Designing a minibinder for an AAA+ lid domain protein

The target is a eukaryotic AAA ATPase AAA+ lid domain-containing protein, or possibly one domain of it: MADRRGAAAAVEKRIYIPLPDEPCRRQLLEINLRGVKVDASLDLDAMAKSLEGYSGADVTTLCRDAALMSMRRRIRGLRPDEIRSLPPEELDVPITAEDLTAARNKISPSVSQADVKKYLEWMNEYGSA

The starting binder has 71 residues: SPTDEDKEIVKALAYKLLKLARESGDEKMEKFVEKLIEEAEDEDDEDELEDMLYILLMVLRKYLAKIRKNR

Computed backbone of the complex, before any changes:
Amino acid sequence: MADRRGAAAAVEKRIYIPLPDEPCRRQLLEINLRGVKVDASLDLDAMAKSLEGYSGADVTTLCRDAALMSMRRRIRGLRPDEIRSLPPEELDVPITAEDLTAARNKISPSVSQADVKKYLEWMNEYGSA
Amino acid sequence: SPTDEDKEIVKALAYKLLKLARESGDEKMEKFVEKLIEEAEDEDDEDELEDMLYILLMVLRKYLAKIRKNR
């Protein structure tokens, strides 16, 4: 217990970077999704909670990628002439929770669980008997 | 080649944005898109075409949102 608490605290101190807290991440989501059609079922509070460890730049990239995924989903499999004929309103596809989750999974958080695990393994080898 | 199809996809989306810009009287956007179409015609780099596609989709989304609000 003490070794794991100490290891976790040391990892946070060693790689500490001023990352946005949950309210800030929620605000970043709202700013970056301003003017974008969003599916009515999307819970931005839940999404902000799930983004612990992500930087502001990561959240911005995530929102942009999610918006791209929704539009790519609409044109997937279409030939260029079909895309030219597509009414432009058909490209205004709402971003879904699935789009944001997929974008999140593409982007590693700034502090990864692999880094934490690696440090805990080091502490286990050298810091405890 | 894969890049020829990517060019045609980029151009198809760019022409769609161009039509919207012309209908809206947005000369700045119109000139931006016309230049992008010219660049796409001569672009053989898949990564550059992907970047153009990314930019076009982002601009299209914002432009469509603006049109929706002004409807």
């Amino acid at each position: 217990m003490a070794d794991r608490r100490g290891a976790a605290a040391a990892v946070e101190k060693r790689i500490y970077i001023p990352l946005p807290d949950e309210p800030c991440r929620r605000q970043l989501l709202e700013i970056n999704l301003r003017g974008v059609k969003v599916d009515a079922s999307l819970d931005l509070d839940a999404m902000a909670k799930s983004l612990e460890g992500y930087s502001g730049a990561d959240v911005t990239t995530l929102c942009r990628d999610a918006a791209l995924m929704s539009m790519r989903r609409r044109i997937r499999g279409l030939r260029p002439d079909e895309i030219r004929s597509l009414p432009p309103e058909e490209l205004d596809v709402p971003i879904t929770a699935e789009d944001l989750t997929a974008a999140r999974n593409k982007i590693s958080p700034s502090v990864s669980q692999a880094d934490v695990k690696k440090y805990l393994e080091w502490m286990n080898e050298y810091g405890s008997a | 080649s894969p890049t020829d199809e990517d060019k045609e996809i980029v151009k198809a989306l760019a022409y769609k944005l161009l039509k919207l810009a012309r209908e809206s009287g947005d000369e700045k956007m119109e000139k931006f898109v016309e230049k992008l179409i010219e660049e796409a015609e001569d672009e053989d780099d898949e990564d550059e075409l992907e970047d153009m596609l990314y930019i076009l989709l982002m601009v299209l989304r914002k432009y469509l949102a603006k049109i929706r609000k002004n409807r």

All structures and effects on binding here come from computation, not laboratory measurement.

The site is largely helical. The binder's first helix lies against the target from Pro80 to Leu91, while its third covers the target's nonpolar Ala67, Leu68 and Met71, bordered by charged Arg64, Asp65 and Arg72. Replacements are always in the binder, and each variant is compared with the parent sequence, the best design so far.

Is binding preserved in the Asp6→Glu/Tyr15→His/Lys16→Leu variant? Binder Asp6 has no stable contact, Tyr15 grazes target Arg84, and binder Lys16 hydrogen-bonds to the target backbone at Ile83, Arg84 and Leu86.

Prediction: Preserved and improved, so this becomes the parent sequence. Leu16 trades those bonds for packing against target Pro88, and His15 rests on target Arg84. Nonpolar contact may suit this surface, though no replacement can be credited alone.

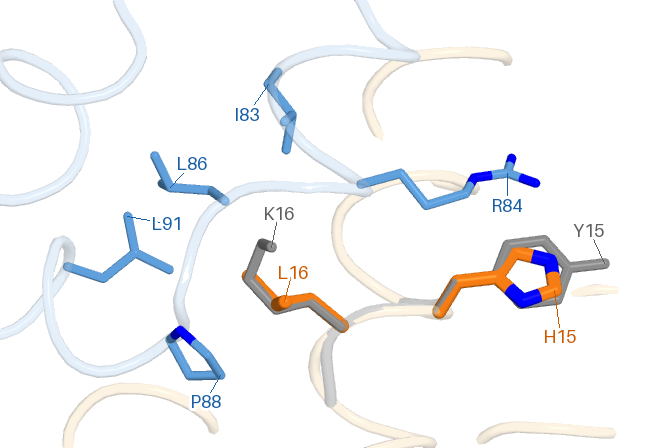
Lys16→Leu/Tyr15→His near target Arg84, Leu86 and Pro88, with the old binder overlaid on the new pose, old side chains gray, new ones orange and target residues blue. In every panel, a dashed line is a polar contact in that particular model; the text goes by what most predictions agree on, which may be fewer bonds.

Claim: Leu13→Asn/Glu48→Tyr/Leu53→Asn and the parent sequence bind about equally. True or false? Binder Leu13 touches target Ile75 and Ile83, Leu53 brushes target Arg72, and Glu48 has no lasting contact.

Prediction: False; the variant binds far worse, and no reliable complex emerges. Placing a polar amide against two isoleucines is a plausible cause.

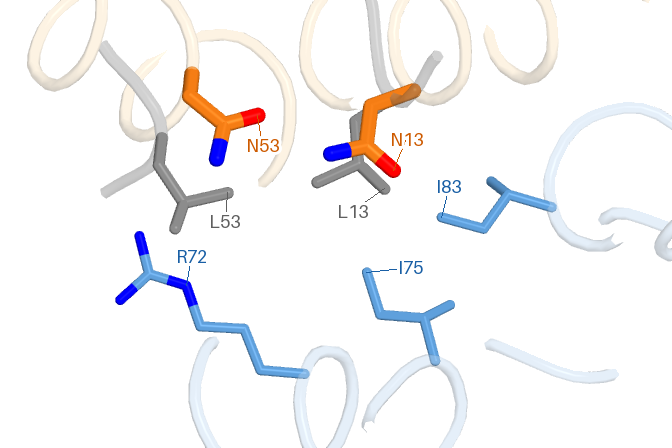
Leu13→Asn/Leu53→Asn with target Arg72, Ile75 and Ile83.

Would Leu20→Phe/Lys28→Leu/Leu57→Val strengthen the binder's grip? Leu20 meets target Pro88, Lys28 skims target Gly127, and Leu57 spans target Leu68, Met71 and Arg72.

Prediction: No, it weakens the grip. The binder shifts, and although Phe20 adds target Leu91, Val57 keeps only target Met71. Valine may be too short to cover this patch.

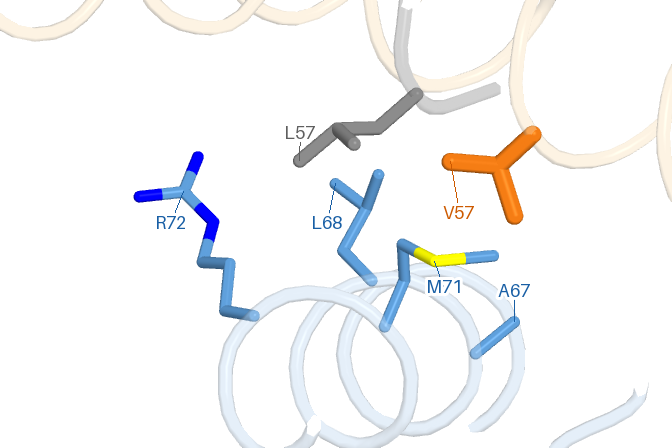
Leu57→Val with target Ala67, Leu68, Met71 and Arg72.

Does Asp51→Asn/Leu53→Thr/Arg71→Asn bind more tightly than the parent sequence? Asp51 has no steady partner, while Leu53 and Arg71 only graze target Arg72 and Glu89, respectively.

Prediction: No, about as tightly, and the parent sequence stays. Thr53 still grazes target Arg72, and neither asparagine engages the target. These positions appear peripheral in this pose.

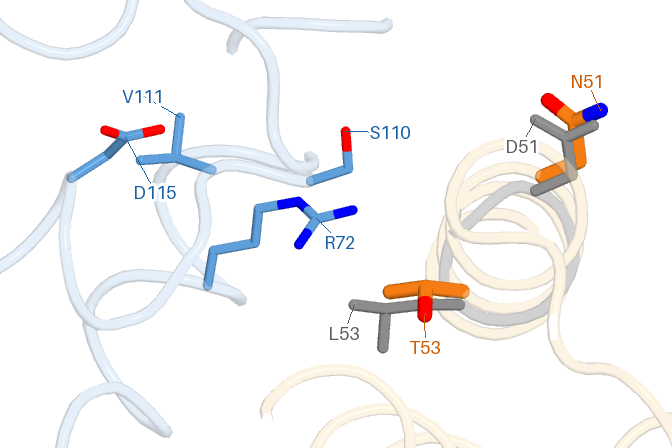
Asp51→Asn/Leu53→Thr with target Arg72, Ser110 and Val111.

Is binding preserved with Ala12→Met/Lys28→Thr/Tyr54→Ile? Ala12 sits against target Pro80 and Ile83, and Lys28 skims target Gly127. Tyr54 hydrogen-bonds to target Arg64 and Asp65 and lies on target Leu68.

Prediction: No, it is greatly reduced, and the binder cannot be placed with confidence. Methionine may crowd a space that fits alanine, though losing the tyrosine could also matter.

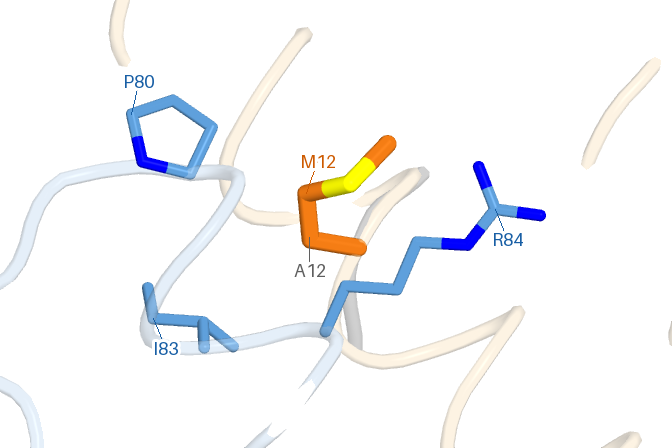
Ala12→Met with target Pro80, Ile83 and Arg84.

Claim: Glu23→Gln/Phe32→Val/Arg61→Tyr binds about as well as the parent sequence. True or false? Glu23 makes no stable contact, Phe32 touches target Trp122, and Arg61 lies along target Ala67 and Met71.

Prediction: True, about equally, and it is not kept. Val32 meets target Trp122 and Tyr126, while Tyr61 meets target Val36, Arg64 and Ala67. One set of packing contacts seems to substitute for another.

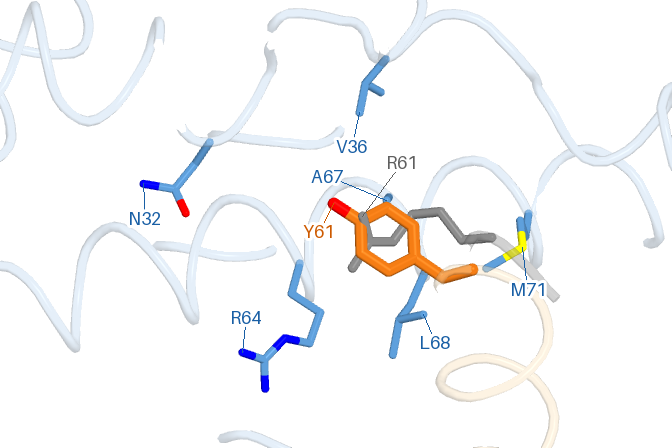
Arg61→Tyr with target Val36, Arg64, Ala67 and Met71.

Would Lys19→Arg/Leu20→Ala/Arg61→Tyr strengthen the grip? Lys19 just reaches target Pro88, Leu20 rests on it, and Arg61 touches target Ala67 and Met71.

Prediction: Yes, it strengthens binding, and all three replacements carry forward. Arg19 hydrogen-bonds to the target backbone at Arg84 and Leu86, Ala20 only grazes target Pro88, and Tyr61 meets target Arg64 and Ala67. Since the previous variant had Tyr61 without a gain, the likelier source is Arg19, whose guanidinium group can bridge backbone carbonyls.

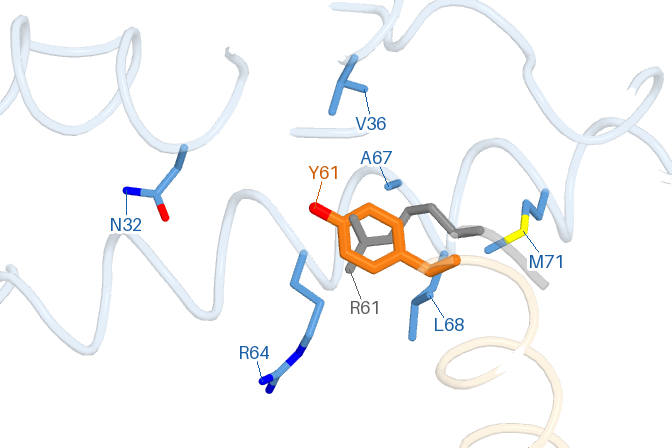
Arg61→Tyr among target Val36, Arg64, Ala67 and Leu68.

Does His15→Lys/Glu50→Leu/Asp51→Asn bind more tightly than the new parent sequence? His15 touches target Arg84, Glu50 forms a salt bridge with target Arg72, and Asp51 touches target Val111.

Prediction: No, just about as tightly, so it is set aside. Lys15 and Asn51 keep the same partners, while Leu50 makes only glancing contacts. The lost salt bridge appears dispensable here.

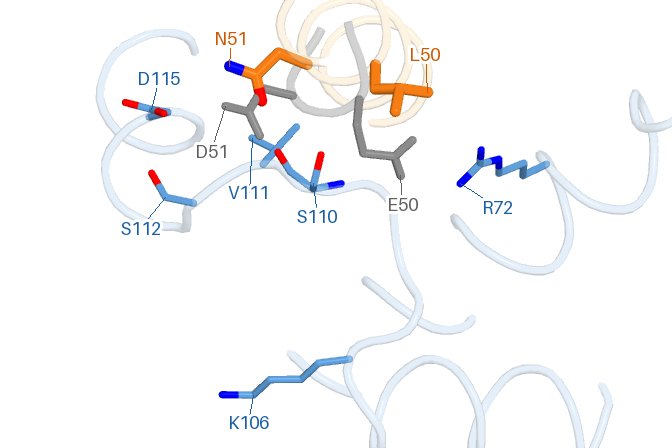
Glu50→Leu/Asp51→Asn with target Arg72, Ser110 and Val111.

Is binding preserved with Lys35→Arg? This lysine, on the binder's second helix, has no persistent target contact.

Prediction: Yes, essentially preserved, and the parent sequence stands. Arg35 finds no partner either, so keeping the charge presumably changes little.

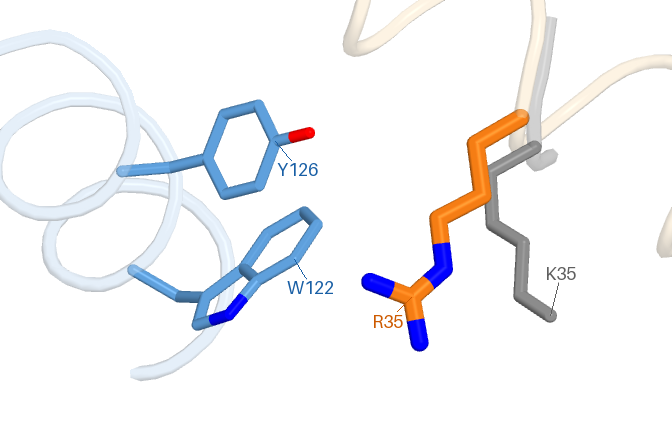
Lys35→Arg with target Trp122 and Tyr126.

Claim: Glu39→Ala/Leu57→Trp/Leu64→Thr and the parent sequence bind about equally. True or false? Glu39 has no steady partner, Leu57 covers target Leu68, Met71 and Arg72, and Leu64 touches target Leu91 and Asp92.

Prediction: False; the variant binds worse. Trp57 reaches target Val36, Ala67, Leu68 and Met71, and Thr64 meets target Pro88 and Asp92. The binder shifts, perhaps to accommodate the bulky indole, so touching more residues need not mean fitting better.

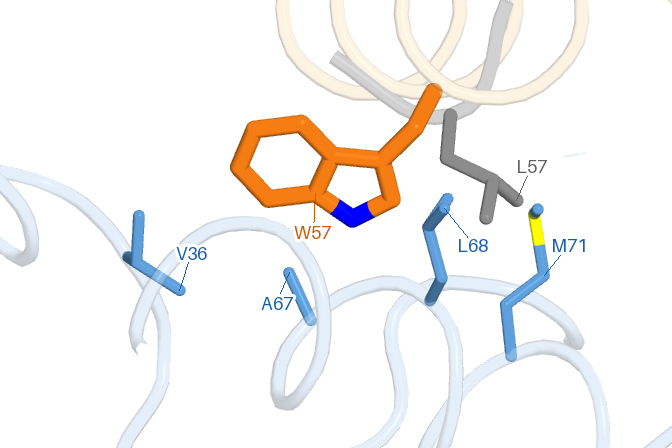
Leu57→Trp, overlaid on the new pose, with target Val36, Ala67, Leu68 and Met71.

Would His15→Ser/Lys35→Arg/Tyr54→Glu strengthen the grip? His15 rests on target Arg84, and Lys35 lacks a partner. Tyr54 hydrogen-bonds to target Asp65 and touches target Leu68 and Val111.

Prediction: No, binding stays roughly where it was, and nothing is kept. Ser15 still touches target Arg84. Glu54 sits near the like charge of target Asp65 but pairs with target Arg72, effects that may offset each other.

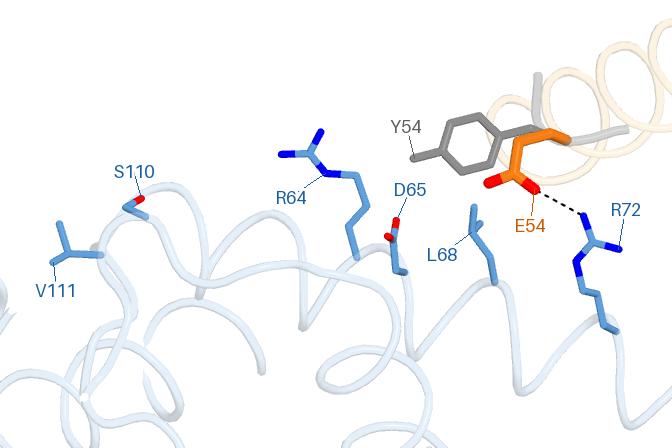
Tyr54→Glu with target Arg64, Asp65, Leu68 and Arg72.

Does His15→Asp/Met29→Val/Leu57→Tyr bind more tightly than the parent sequence? His15 contacts target Arg84, Met29 contacts target Met123, and Leu57 spans target Leu68, Met71 and Arg72.

Prediction: No, less tightly. Asp15 gains a salt bridge with target Arg84, but Val29 loses contact, and Tyr57 meets target Ala67 and Met71 in a shifted pose. Smaller and larger residues at binder position 57 both accompany losses, suggesting that leucine's shape matters, although none is tested alone.

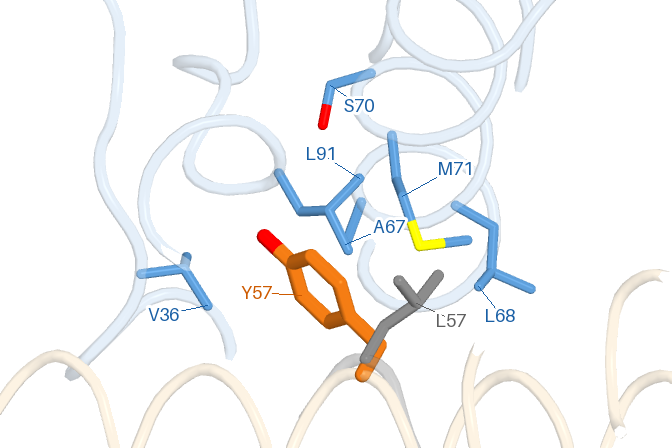
Leu57→Tyr, overlaid on the new pose, with target Ala67, Leu68 and Met71.

Is binding preserved with Met58→Arg? Met58, on the third helix, lies against target Arg64 and Leu68.

Prediction: Preserved and improved, giving a new parent sequence. Arg58 has no stable target contact, so its own interactions do not explain the gain. The binder moves: its Glu6 pairs with target Arg72 and its Leu16 reaches target Arg84, while its Leu13 leaves target Ile75 and Ile83. The new seating may be responsible, but that salt bridge also appears in variants predicted to bind worse.

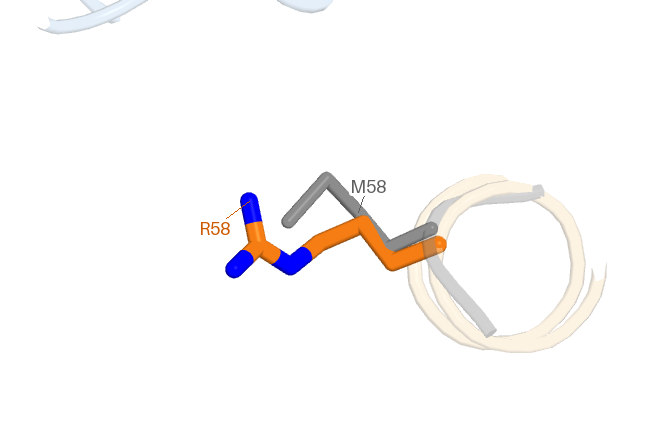
Met58→Arg, with the old binder overlaid on the new pose.

Claim: Val10→Ile/Glu50→Asp/Arg71→Gln and this parent sequence bind about equally. True or false? Of the three, only Glu50 engages the target, touching its Leu68 and pairing with its Arg72 near its Asp65.

Prediction: False; the variant binds worse. Asp50 keeps those contacts and adds a salt bridge with target Arg64, while Ile10 and Gln71 remain uninvolved. The cause is unclear, though binder Leu57 loses target Leu68 and binder Tyr63 loses target Pro88, which may outweigh the added charge pairing.

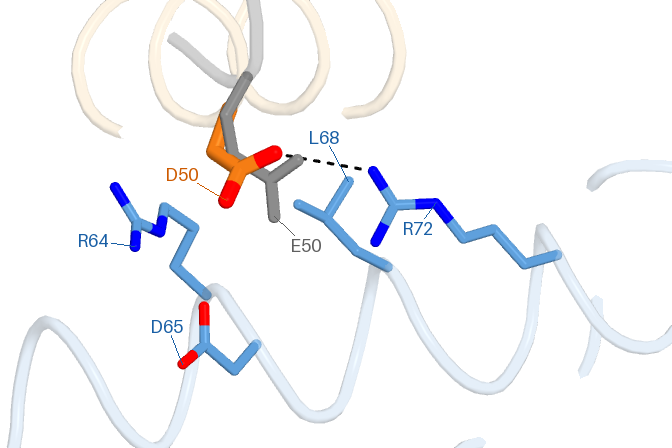
Glu50→Asp with target Arg64, Asp65, Leu68 and Arg72.

Would Arg19→Leu strengthen the grip? Arg19 hydrogen-bonds to the target backbone at Arg84 and Leu86.

Prediction: No, it weakens the grip greatly. Leu19 makes no lasting contact, the pose shifts, and binder Leu16 leaves those same two target residues. This lone replacement suggests that arginine anchors the helix through bonds a leucine side chain cannot form.

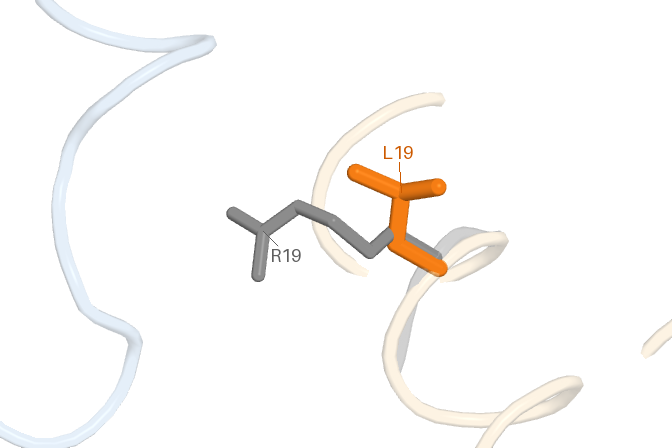
Arg19→Leu, with the old binder overlaid on the new pose.

Does Glu6→Tyr/Glu8→Trp/Ile9→Tyr bind more tightly than the parent sequence? Glu6 pairs with target Arg72, Glu8 brushes target Pro80, and Ile9 touches target Ile75.

Prediction: No, far less tightly. Trp8 rests on target Pro80, and Tyr9 touches target Ile75 and Ile83 and hydrogen-bonds to the backbone of target Gly77. However, Tyr6 loses the salt bridge and the binder shifts. Three large rings may prevent the first helix from seating well.

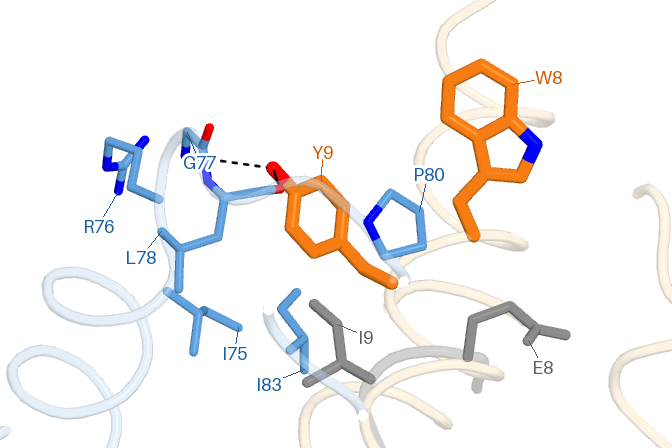
Glu8→Trp/Ile9→Tyr with target Ile75, Gly77, Pro80 and Ile83.

The best design is the Met58→Arg variant, predicted to bind far better than the start, with a confidently modelled interface. Altogether it carries Asp6→Glu/Tyr15→His/Lys16→Leu/Lys19→Arg/Leu20→Ala/Met58→Arg/Arg61→Tyr.

Its sequence is: SPTDEEKEIVKALAHLLLRAARESGDEKMEKFVEKLIEEAEDEDDEDELEDMLYILLRVLYKYLAKIRKNR

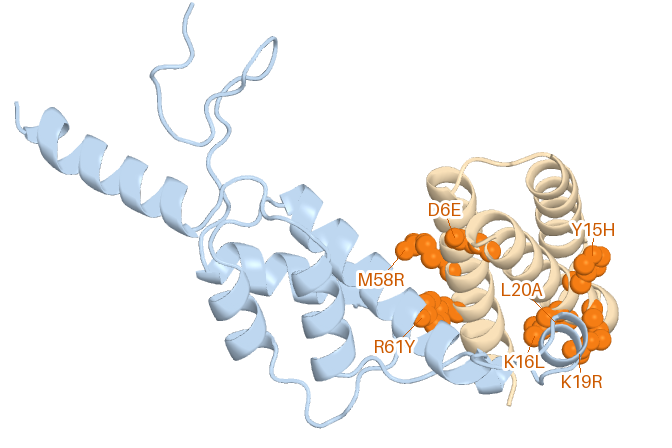
The final complex, with the target pale blue, the binder pale orange and side chains that differ from the start as orange spheres.

What does this target want from a binder? On the first helix, the predictions most clearly favor Arg19, bonded to the target backbone at Arg84 and Leu86. Evidence from combined replacements also supports Leu16 against target Pro88 and a small Ala12 against target Pro80 and Ile83. On the third helix, they favor Leu57 over target Ala67, Leu68 and Met71, and arginine rather than methionine at position 58, apparently for an indirect reason.

In the final model, binder Leu53 and Tyr54 add packing around target Leu68, and binder Leu60, Tyr63 and Leu64 gather around target Pro88. Salt bridges to target Arg64, Arg72 and Asp92 border these patches, though extra ones do not reliably help, and binder position 15 accepts several polar residues. The predictions argue against removing Arg19 and, less conclusively, against resizing Leu57, making Leu13 polar, or crowding positions 6, 8, 9 and 12 with bulky side chains.